Side-chain substitutions in a minibinder against a HigA family antitoxin

A glutamate stood out in the binding site on the target, a HigA family addiction module antitoxin from Desulfovibrionaceae. The starting design, a helical minibinder of 90 residues, met both its side chain and its backbone with arginines. All structures and effects on binding described here were computed rather than measured.

Target sequence: MCAAIHPGEILREEYMAPLGLSANAFAIALGIPATRIHEILHEKRGVSTDTAMRLARYFGTDMEMWINLQAQYEACLLKRGRSSCGSSRIGLYRLPFSSYGKV

Starting binder sequence: SLEHLARQAAVILRYIEALLRLRGIDTSEVERYVEEIRRNPERAAEIADEALERLLRDVAPGDEELRREIEDLREKWRRIKREYEEAAAQ

In silico complex, binder last:
Amino acid sequence: MCAAIHPGEILREEYMAPLGLSANAFAIALGIPATRIHEILHEKRGVSTDTAMRLARYFGTDMEMWINLQAQYEACLLKRGRSSCGSSRIGLYRLPFSSYGKV
Amino acid sequence: SLEHLARQAAVILRYIEALLRLRGIDTSEVERYVEEIRRNPERAAEIADEALERLLRDVAPGDEELRREIEDLREKWRRIKREYEEAAAQ
């Protein structure tokens, strides 16, 4: 039986806390609603492709890492028998770790 | 910066932790490496290299999907290190 790691846990523990970033200031820097950031950090919302792109650009990290973390989390929920979660992209595989834009 | 490199090393290993948890495999070894990087960020590259080598060695024979995923992460990590070294040489 799997034990999932939500992308919000990684964002909170490896980035926000060590860097002393508040959720509100961070949301402004990313150009997205603060509620989206708060919900991700509380693990109530997943990381979308748009959010993954913004995180990668802000932190200088790989966009695909965020997308794949989300996919692994969703896969774990499915293995636990939570098929009623309503995801439209069930079964997505990880994206390759090839290049991504630093736009 | 060295702090950024150490953070990227830790995140790579946390990603592997997630892969192992998804498969129900023990995560204690990878968790120890993450903590060692946090306590010794100046050695992050050395620690991450050792961790990836050990994790690949410990992949069960025949679990080629897990092996490939960790190998892809090691190649990504090697790219991250090259970018850091190139920036440091500026």

This glutamate, target Glu14, formed salt bridges with binder Arg14 and Arg38 and accepted a backbone hydrogen bond from binder Arg7. The binder's first helix supplied most of the interface, while its fourth reached target Asp62, Met65, Arg94 and Phe97. Each step modified the template, meaning the best design up to that point.

1. Binder Ala48 was changed to Met and Asp72 to Glu. Ala48, in the third helix, had no steady target contact, whereas Asp72, in the fourth, formed a salt bridge with target Arg94. The variant ranked better and became the template. Neither new side chain held a steady contact, so the contacts did not explain the gain, and neither substitution could be credited alone.

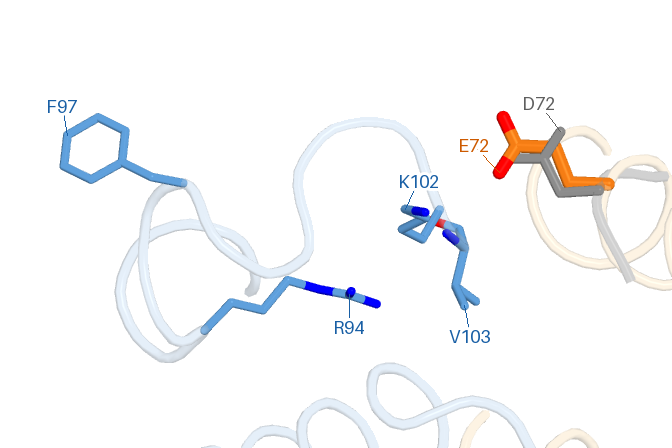
Binder Asp72 to Glu near target Arg94, Phe97 and Lys102, with the old side chain gray, the new one orange and target residues blue. In every panel, a dashed line is a polar contact in that particular model; the description keeps to bonds found in a majority of the models.

2. Two first-helix substitutions followed, Ala18 to Pro and Leu22 to Ala. Ala18 rested on target Ile5, and Leu22 on target Ala75, Cys76 and Lys79. This design ranked far worse and could not be placed reliably on the target. Proline lacks the amide hydrogen that a helix needs, and alanine offers less packing surface than leucine, so either may have contributed.

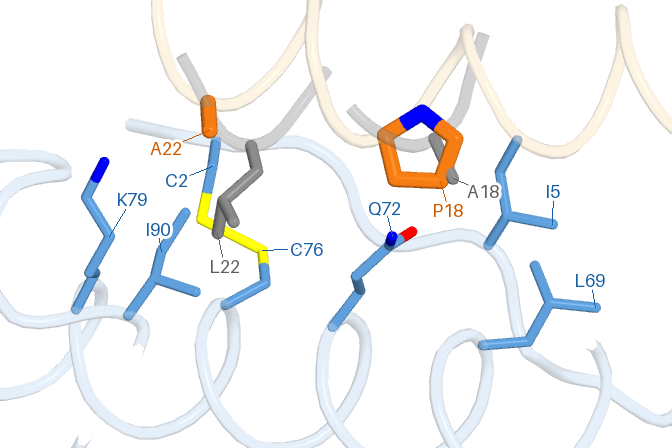
Binder Ala18 to Pro and Leu22 to Ala, overlaid on the earlier pose, with target Ile5, Cys76 and Lys79.

3. Binder Tyr15 was changed to Ile and Lys76 to Arg. From the first helix, Tyr15 lay against target Met65, Asn68, Leu69 and Gln72 and hydrogen-bonded to the last. From the fourth, Lys76 paired with target Asp62. The combination was predicted to be severely damaging, and no dependable binding mode emerged. Since arginine retains the positive charge, loss of the tyrosine seemed the likelier cause.

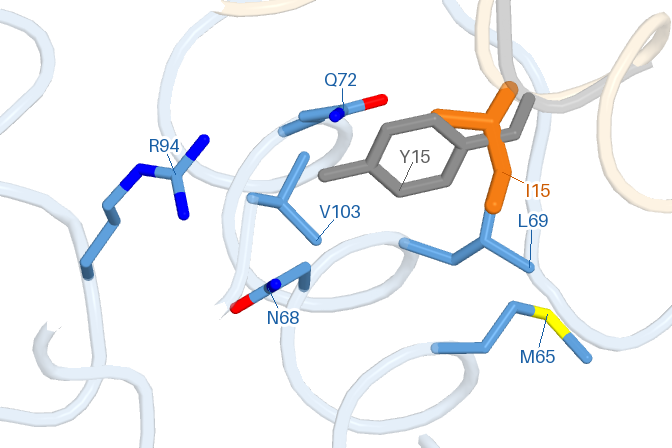
Binder Tyr15 to Ile, overlaid on the earlier pose, with target Met65, Asn68, Leu69 and Gln72.

4. This step combined Tyr15 to Phe with Glu17 to Asp, altering the binder residues that hydrogen-bonded to target Gln72 and leaned on target Ile5, respectively. Predicted binding was far weaker, and the binder's position was uncertain. Phenylalanine keeps the ring but lacks the hydroxyl, suggesting a role for the hydrogen bond, although the shorter, less helix-friendly aspartate could also have been responsible.

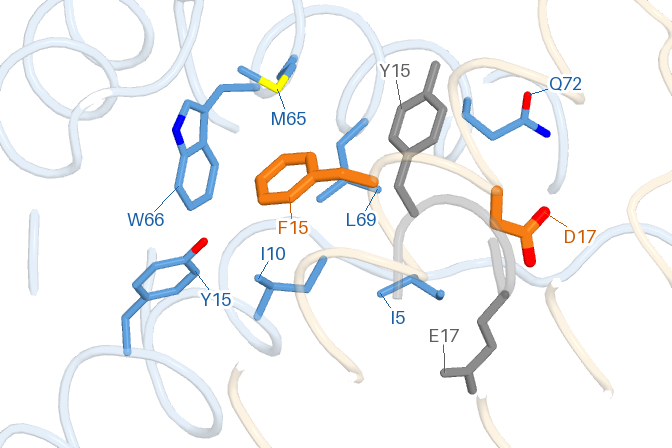
Binder Tyr15 to Phe and Glu17 to Asp, with target Ile5, Met65, Leu69 and Gln72.

5. Binder Arg7 was changed to Lys and Tyr15 to Arg. Besides its bond to the backbone of target Glu14, Arg7 in the first helix touched Leu19 and Tyr15 of the target, while the binder's own Tyr15 lay against target Met65 and Leu69. The variant ranked far worse and yielded no trustworthy complex. A charge may have been poorly suited to that partly nonpolar patch, but the lysine's effect was not separated.

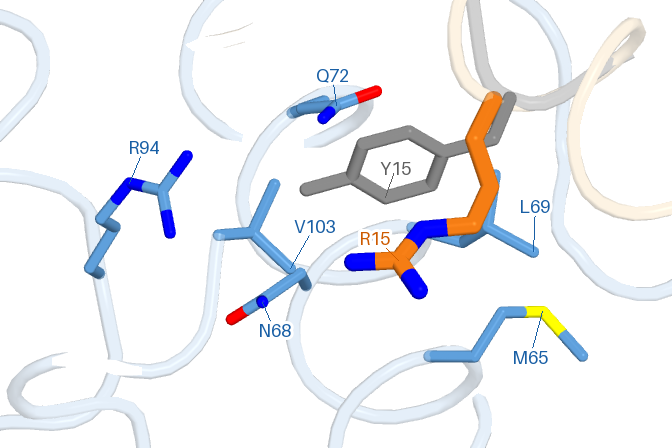
Binder Tyr15 to Arg, overlaid on the earlier pose, with target Met65, Asn68, Leu69 and Gln72.

6. In the binder's second helix, Tyr33, which had no lasting contact with the target, was changed to Arg. The substitution was predicted to be tolerated without benefit, and the template was kept. The arginine also found no partner, consistent with a position outside the interface.

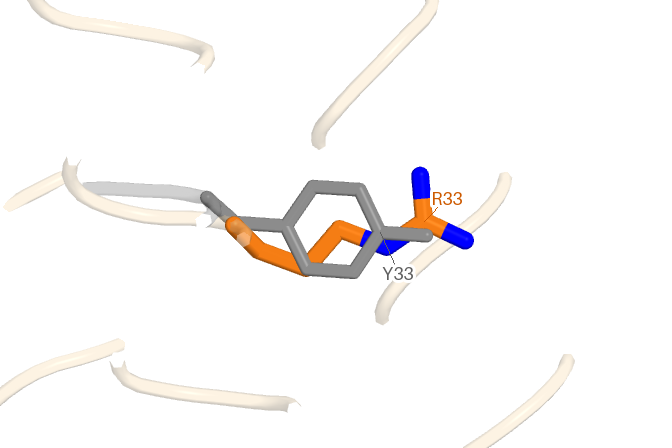
Binder Tyr33 to Arg, with no target residue near enough to be drawn.

7. Binder Ala10, which only grazed target Glu14 from the first helix, was changed to Ile. This was predicted to be advantageous and was carried forward. The isoleucine touched Glu14 just as lightly, so no new contact accounted for the improvement. Better packing within the binder was one possibility.

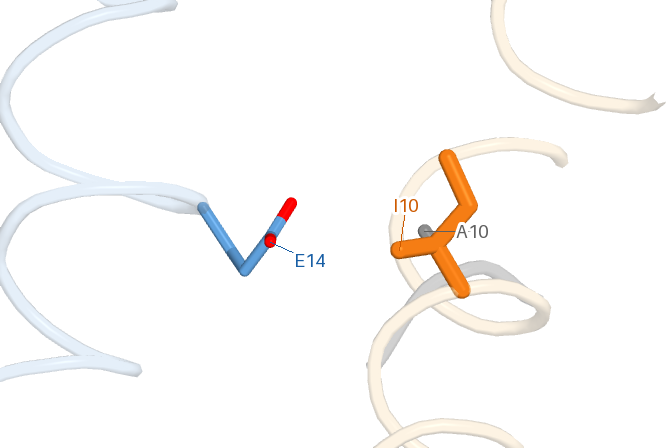
Binder Ala10 to Ile beside target Glu14.

8. Ala18 to Pro was paired with Arg54 to Tyr in the binder. The alanine sat against target Ile5, while the third-helix arginine had no steady partner on the target. The design ranked far below the template, and its docking was unresolved. Distortion of the first helix by proline was the more plausible cause.

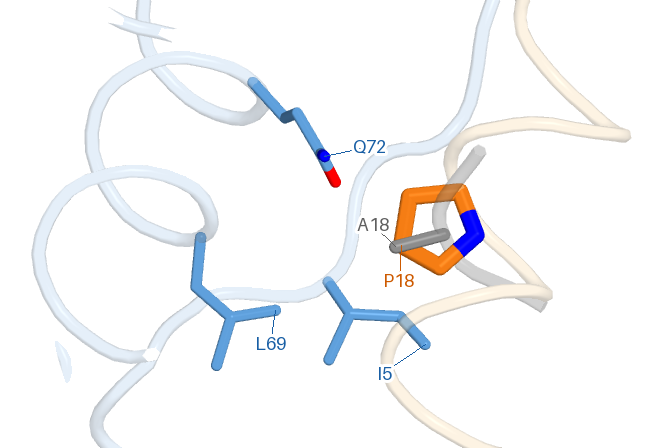
Binder Ala18 to Pro, overlaid on the earlier pose, with target Ile5, Leu69 and Gln72.

9. Binder Leu22 was changed to Ser. In this template the leucine nestled against target Gln72, Ala75, Cys76 and Lys79, and its backbone hydrogen-bonded to that lysine. The variant was predicted to bind more weakly. The serine merely brushed target Cys2, and the binder shifted: its His4 bonded to the backbone of target Gly60, while its Glu17 and Arg21 left target Ile5. The small polar side chain apparently could not hold this end of the helix in place.

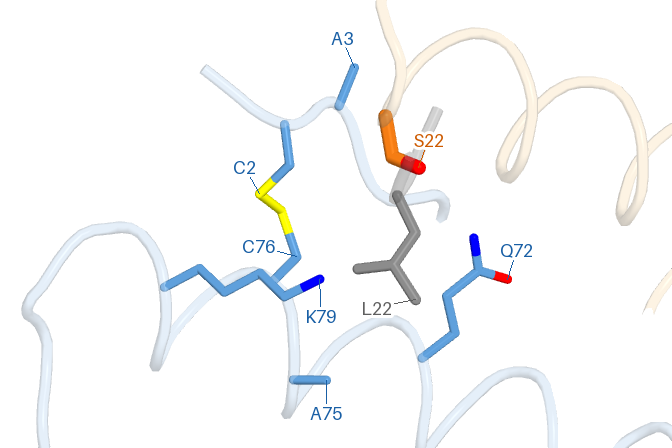
Binder Leu22 to Ser, with target Cys2, Gln72, Ala75, Cys76 and Lys79.

10. Binder Ala18, the neighbour of target Ile5, was changed to Pro on its own. The prediction was of severe damage, with no credible arrangement of the two chains. Proline alone therefore sufficed for a loss like those of steps 2 and 8, probably by disrupting the main contact helix.

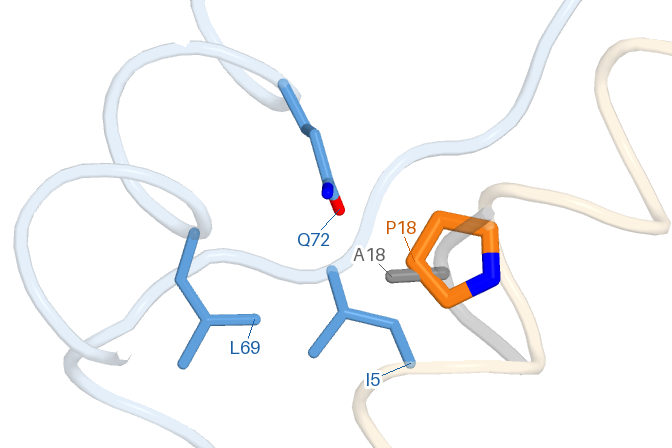
Binder Ala18 to Pro, superposed on the earlier pose, beside target Ile5, Leu69 and Gln72.

11. In the binder's fourth helix, Glu65 was changed to Asp and Arg79 to His. The former had no steady contact, and the latter scarcely reached target Ser98. The ranking was essentially unchanged, and neither was retained. Asp65 remained unengaged and His79 skimmed target Ser99, while binder Tyr15 and Lys76 gained packing against target Met65. Both substituted positions appeared peripheral in this template.

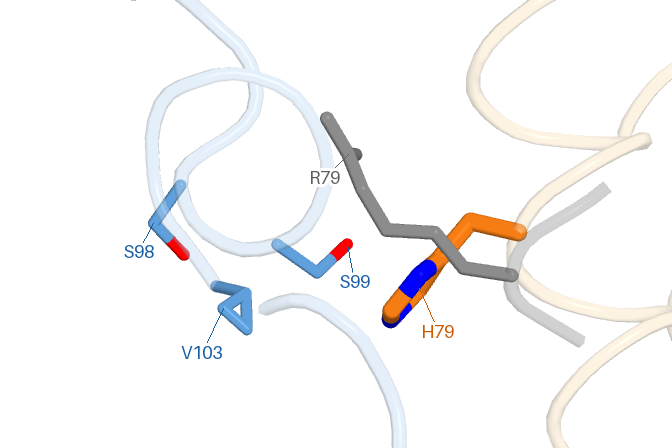
Binder Arg79 to His near target Ser98, Ser99 and Val103.

12. Binder Leu22 to Ser was combined with Gly62 to Arg. The leucine contacted target Gln72, Ala75, Cys76 and Lys79, whereas the loop glycine had no regular target partner. The variant ranked about level with the template, which was kept. Neither new residue engaged the target steadily. The binder shifted as in step 9, gaining the bond to target Gly60 and losing packing on target Ile5, and here on Asn68 too. Leucine thus seemed to set the pose, but the contacts did not explain why its loss was tolerated this time.

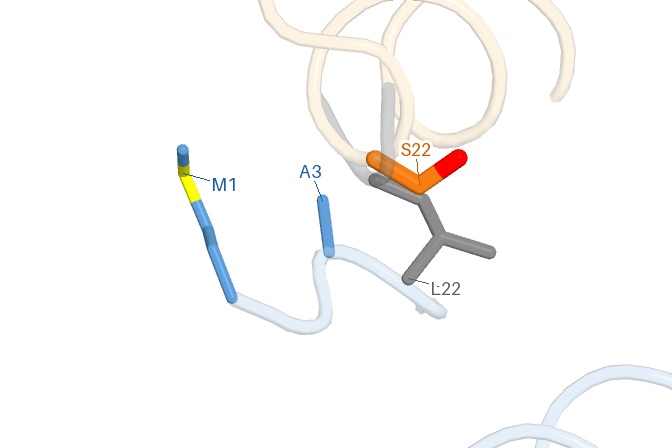
Binder Leu22 to Ser, with the old binder overlaid on the new pose, near target Met1 and Ala3.

13. In the binder's fourth helix, Lys76 was changed to Leu and Ile80 to Tyr. Lys76 formed a salt bridge with target Asp62, and Ile80 made no persistent contact. The pair was predicted to bind more tightly and entered the template. Leu76 only grazed target Asp62 and Met65, but Asp62 now received a hydrogen bond from Tyr80 and a salt bridge from binder Arg79, and binder Tyr15 gained packing on Met65. The aspartate's new partners may have more than replaced the lysine.

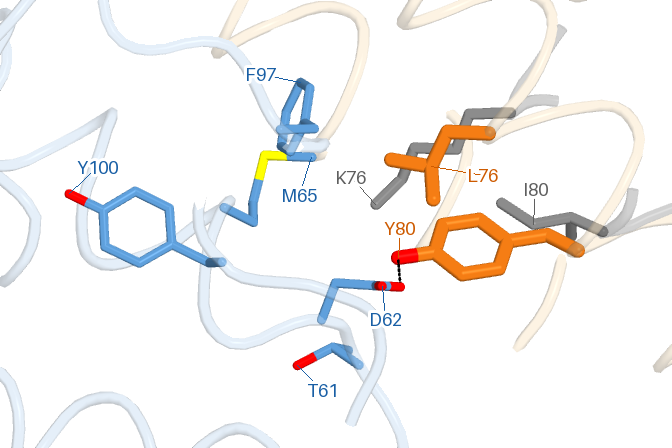
Binder Lys76 to Leu and Ile80 to Tyr, with target Asp62, Met65 and Phe97.

14. Binder Ala18, against target Ile5, was changed to Glu, and Glu69, a fourth-helix residue then without a steady contact, to His. The result ranked far worse. His69 found no partner, while Glu18 lay on target Ala3 and Ile5 in a shifted pose. Binder Tyr15 also met those two residues, but binder Arg7 lost target Leu19, and binder Val11 lost target Glu14 and Tyr15. A long, charged side chain probably fitted poorly beside the isoleucine and displaced the helix, although it was not tested alone.

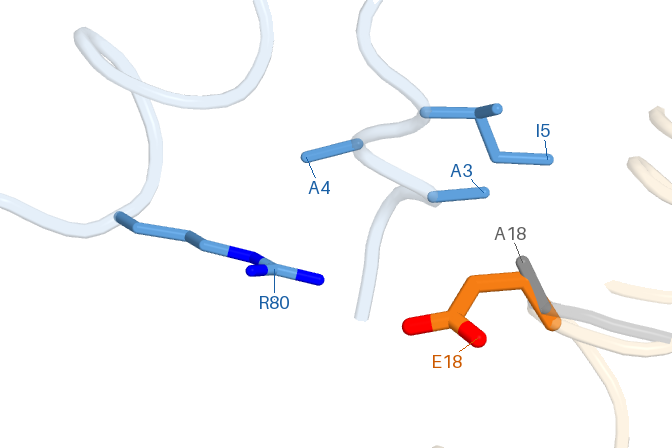
Binder Ala18 to Glu, with the old binder overlaid on the new pose, near target Ala3, Ala4 and Ile5.

15. Binder Leu76, in light contact with target Asp62 and Met65, was changed back to Lys. The reversion ranked worse, even though the lysine regained its salt bridge to Asp62 and lay against Met65. With Tyr80 present, leucine was therefore preferred, perhaps because lysine shed water at a cost to reach an aspartate that already had partners.

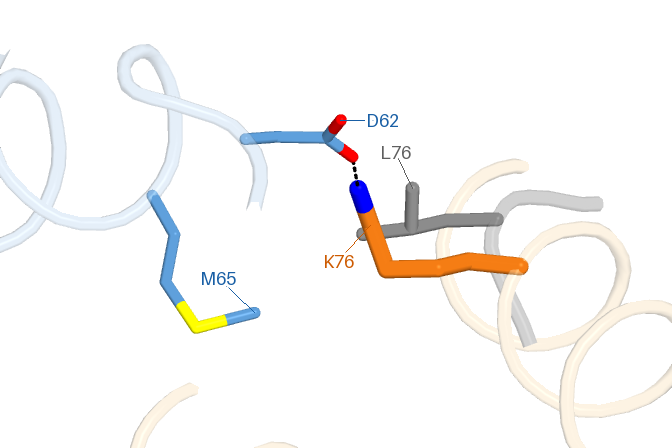
Binder Leu76 to Lys beside target Asp62 and Met65.

16. Binder Glu65 to Asp was combined with Leu76 to Lys. The glutamate had marginal contact with target Arg94, as did the leucine with target Asp62 and Met65. Weaker binding was predicted, and the template stood. Asp65 held no steady contact, and Lys76 again paired with Asp62. Given step 15, the lysine could have accounted for the decline.

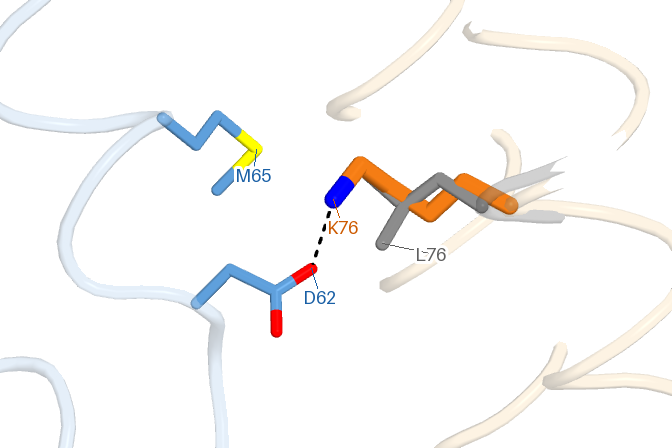
Binder Leu76 to Lys, shown with target Asp62 and Met65.

The best design was that of step 13, carrying Ala10 to Ile, Ala48 to Met, Asp72 to Glu, Lys76 to Leu and Ile80 to Tyr. It ranked far better than the start, and its interface was predicted with confidence.

Final binder sequence: SLEHLARQAIVILRYIEALLRLRGIDTSEVERYVEEIRRNPERAAEIMDEALERLLRDVAPGDEELRREIEELRELWRRYKREYEEAAAQ

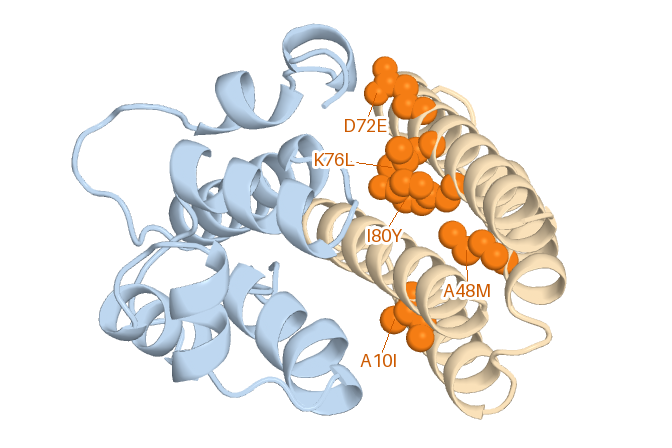
The final complex, with the target pale blue, the binder pale orange and side chains that differ from the start as orange spheres.

Overall, the predictions favored an unbroken first helix in the binder, with tyrosine at 15 to pack against target Met65 and Leu69 and hydrogen-bond to Asn68 and Gln72, and a small residue at 18 against target Ile5. Leucine at 22 appeared to maintain the pose, and isoleucine was preferred to alanine at 10. Binder Arg7, Val11, Arg14 and Arg38 surrounded target Glu14, though none was tested individually. On the fourth helix, the favored arrangement had leucine at 76, Arg79 and Tyr80 as polar partners for target Asp62, and Glu72 and Leu73 against target Phe97. The predictions argued against proline at 18 and against lysine at 76 alongside Tyr80. On the evidence of paired substitutions only, they also disfavored glutamate at 18 and replacement of binder Tyr15.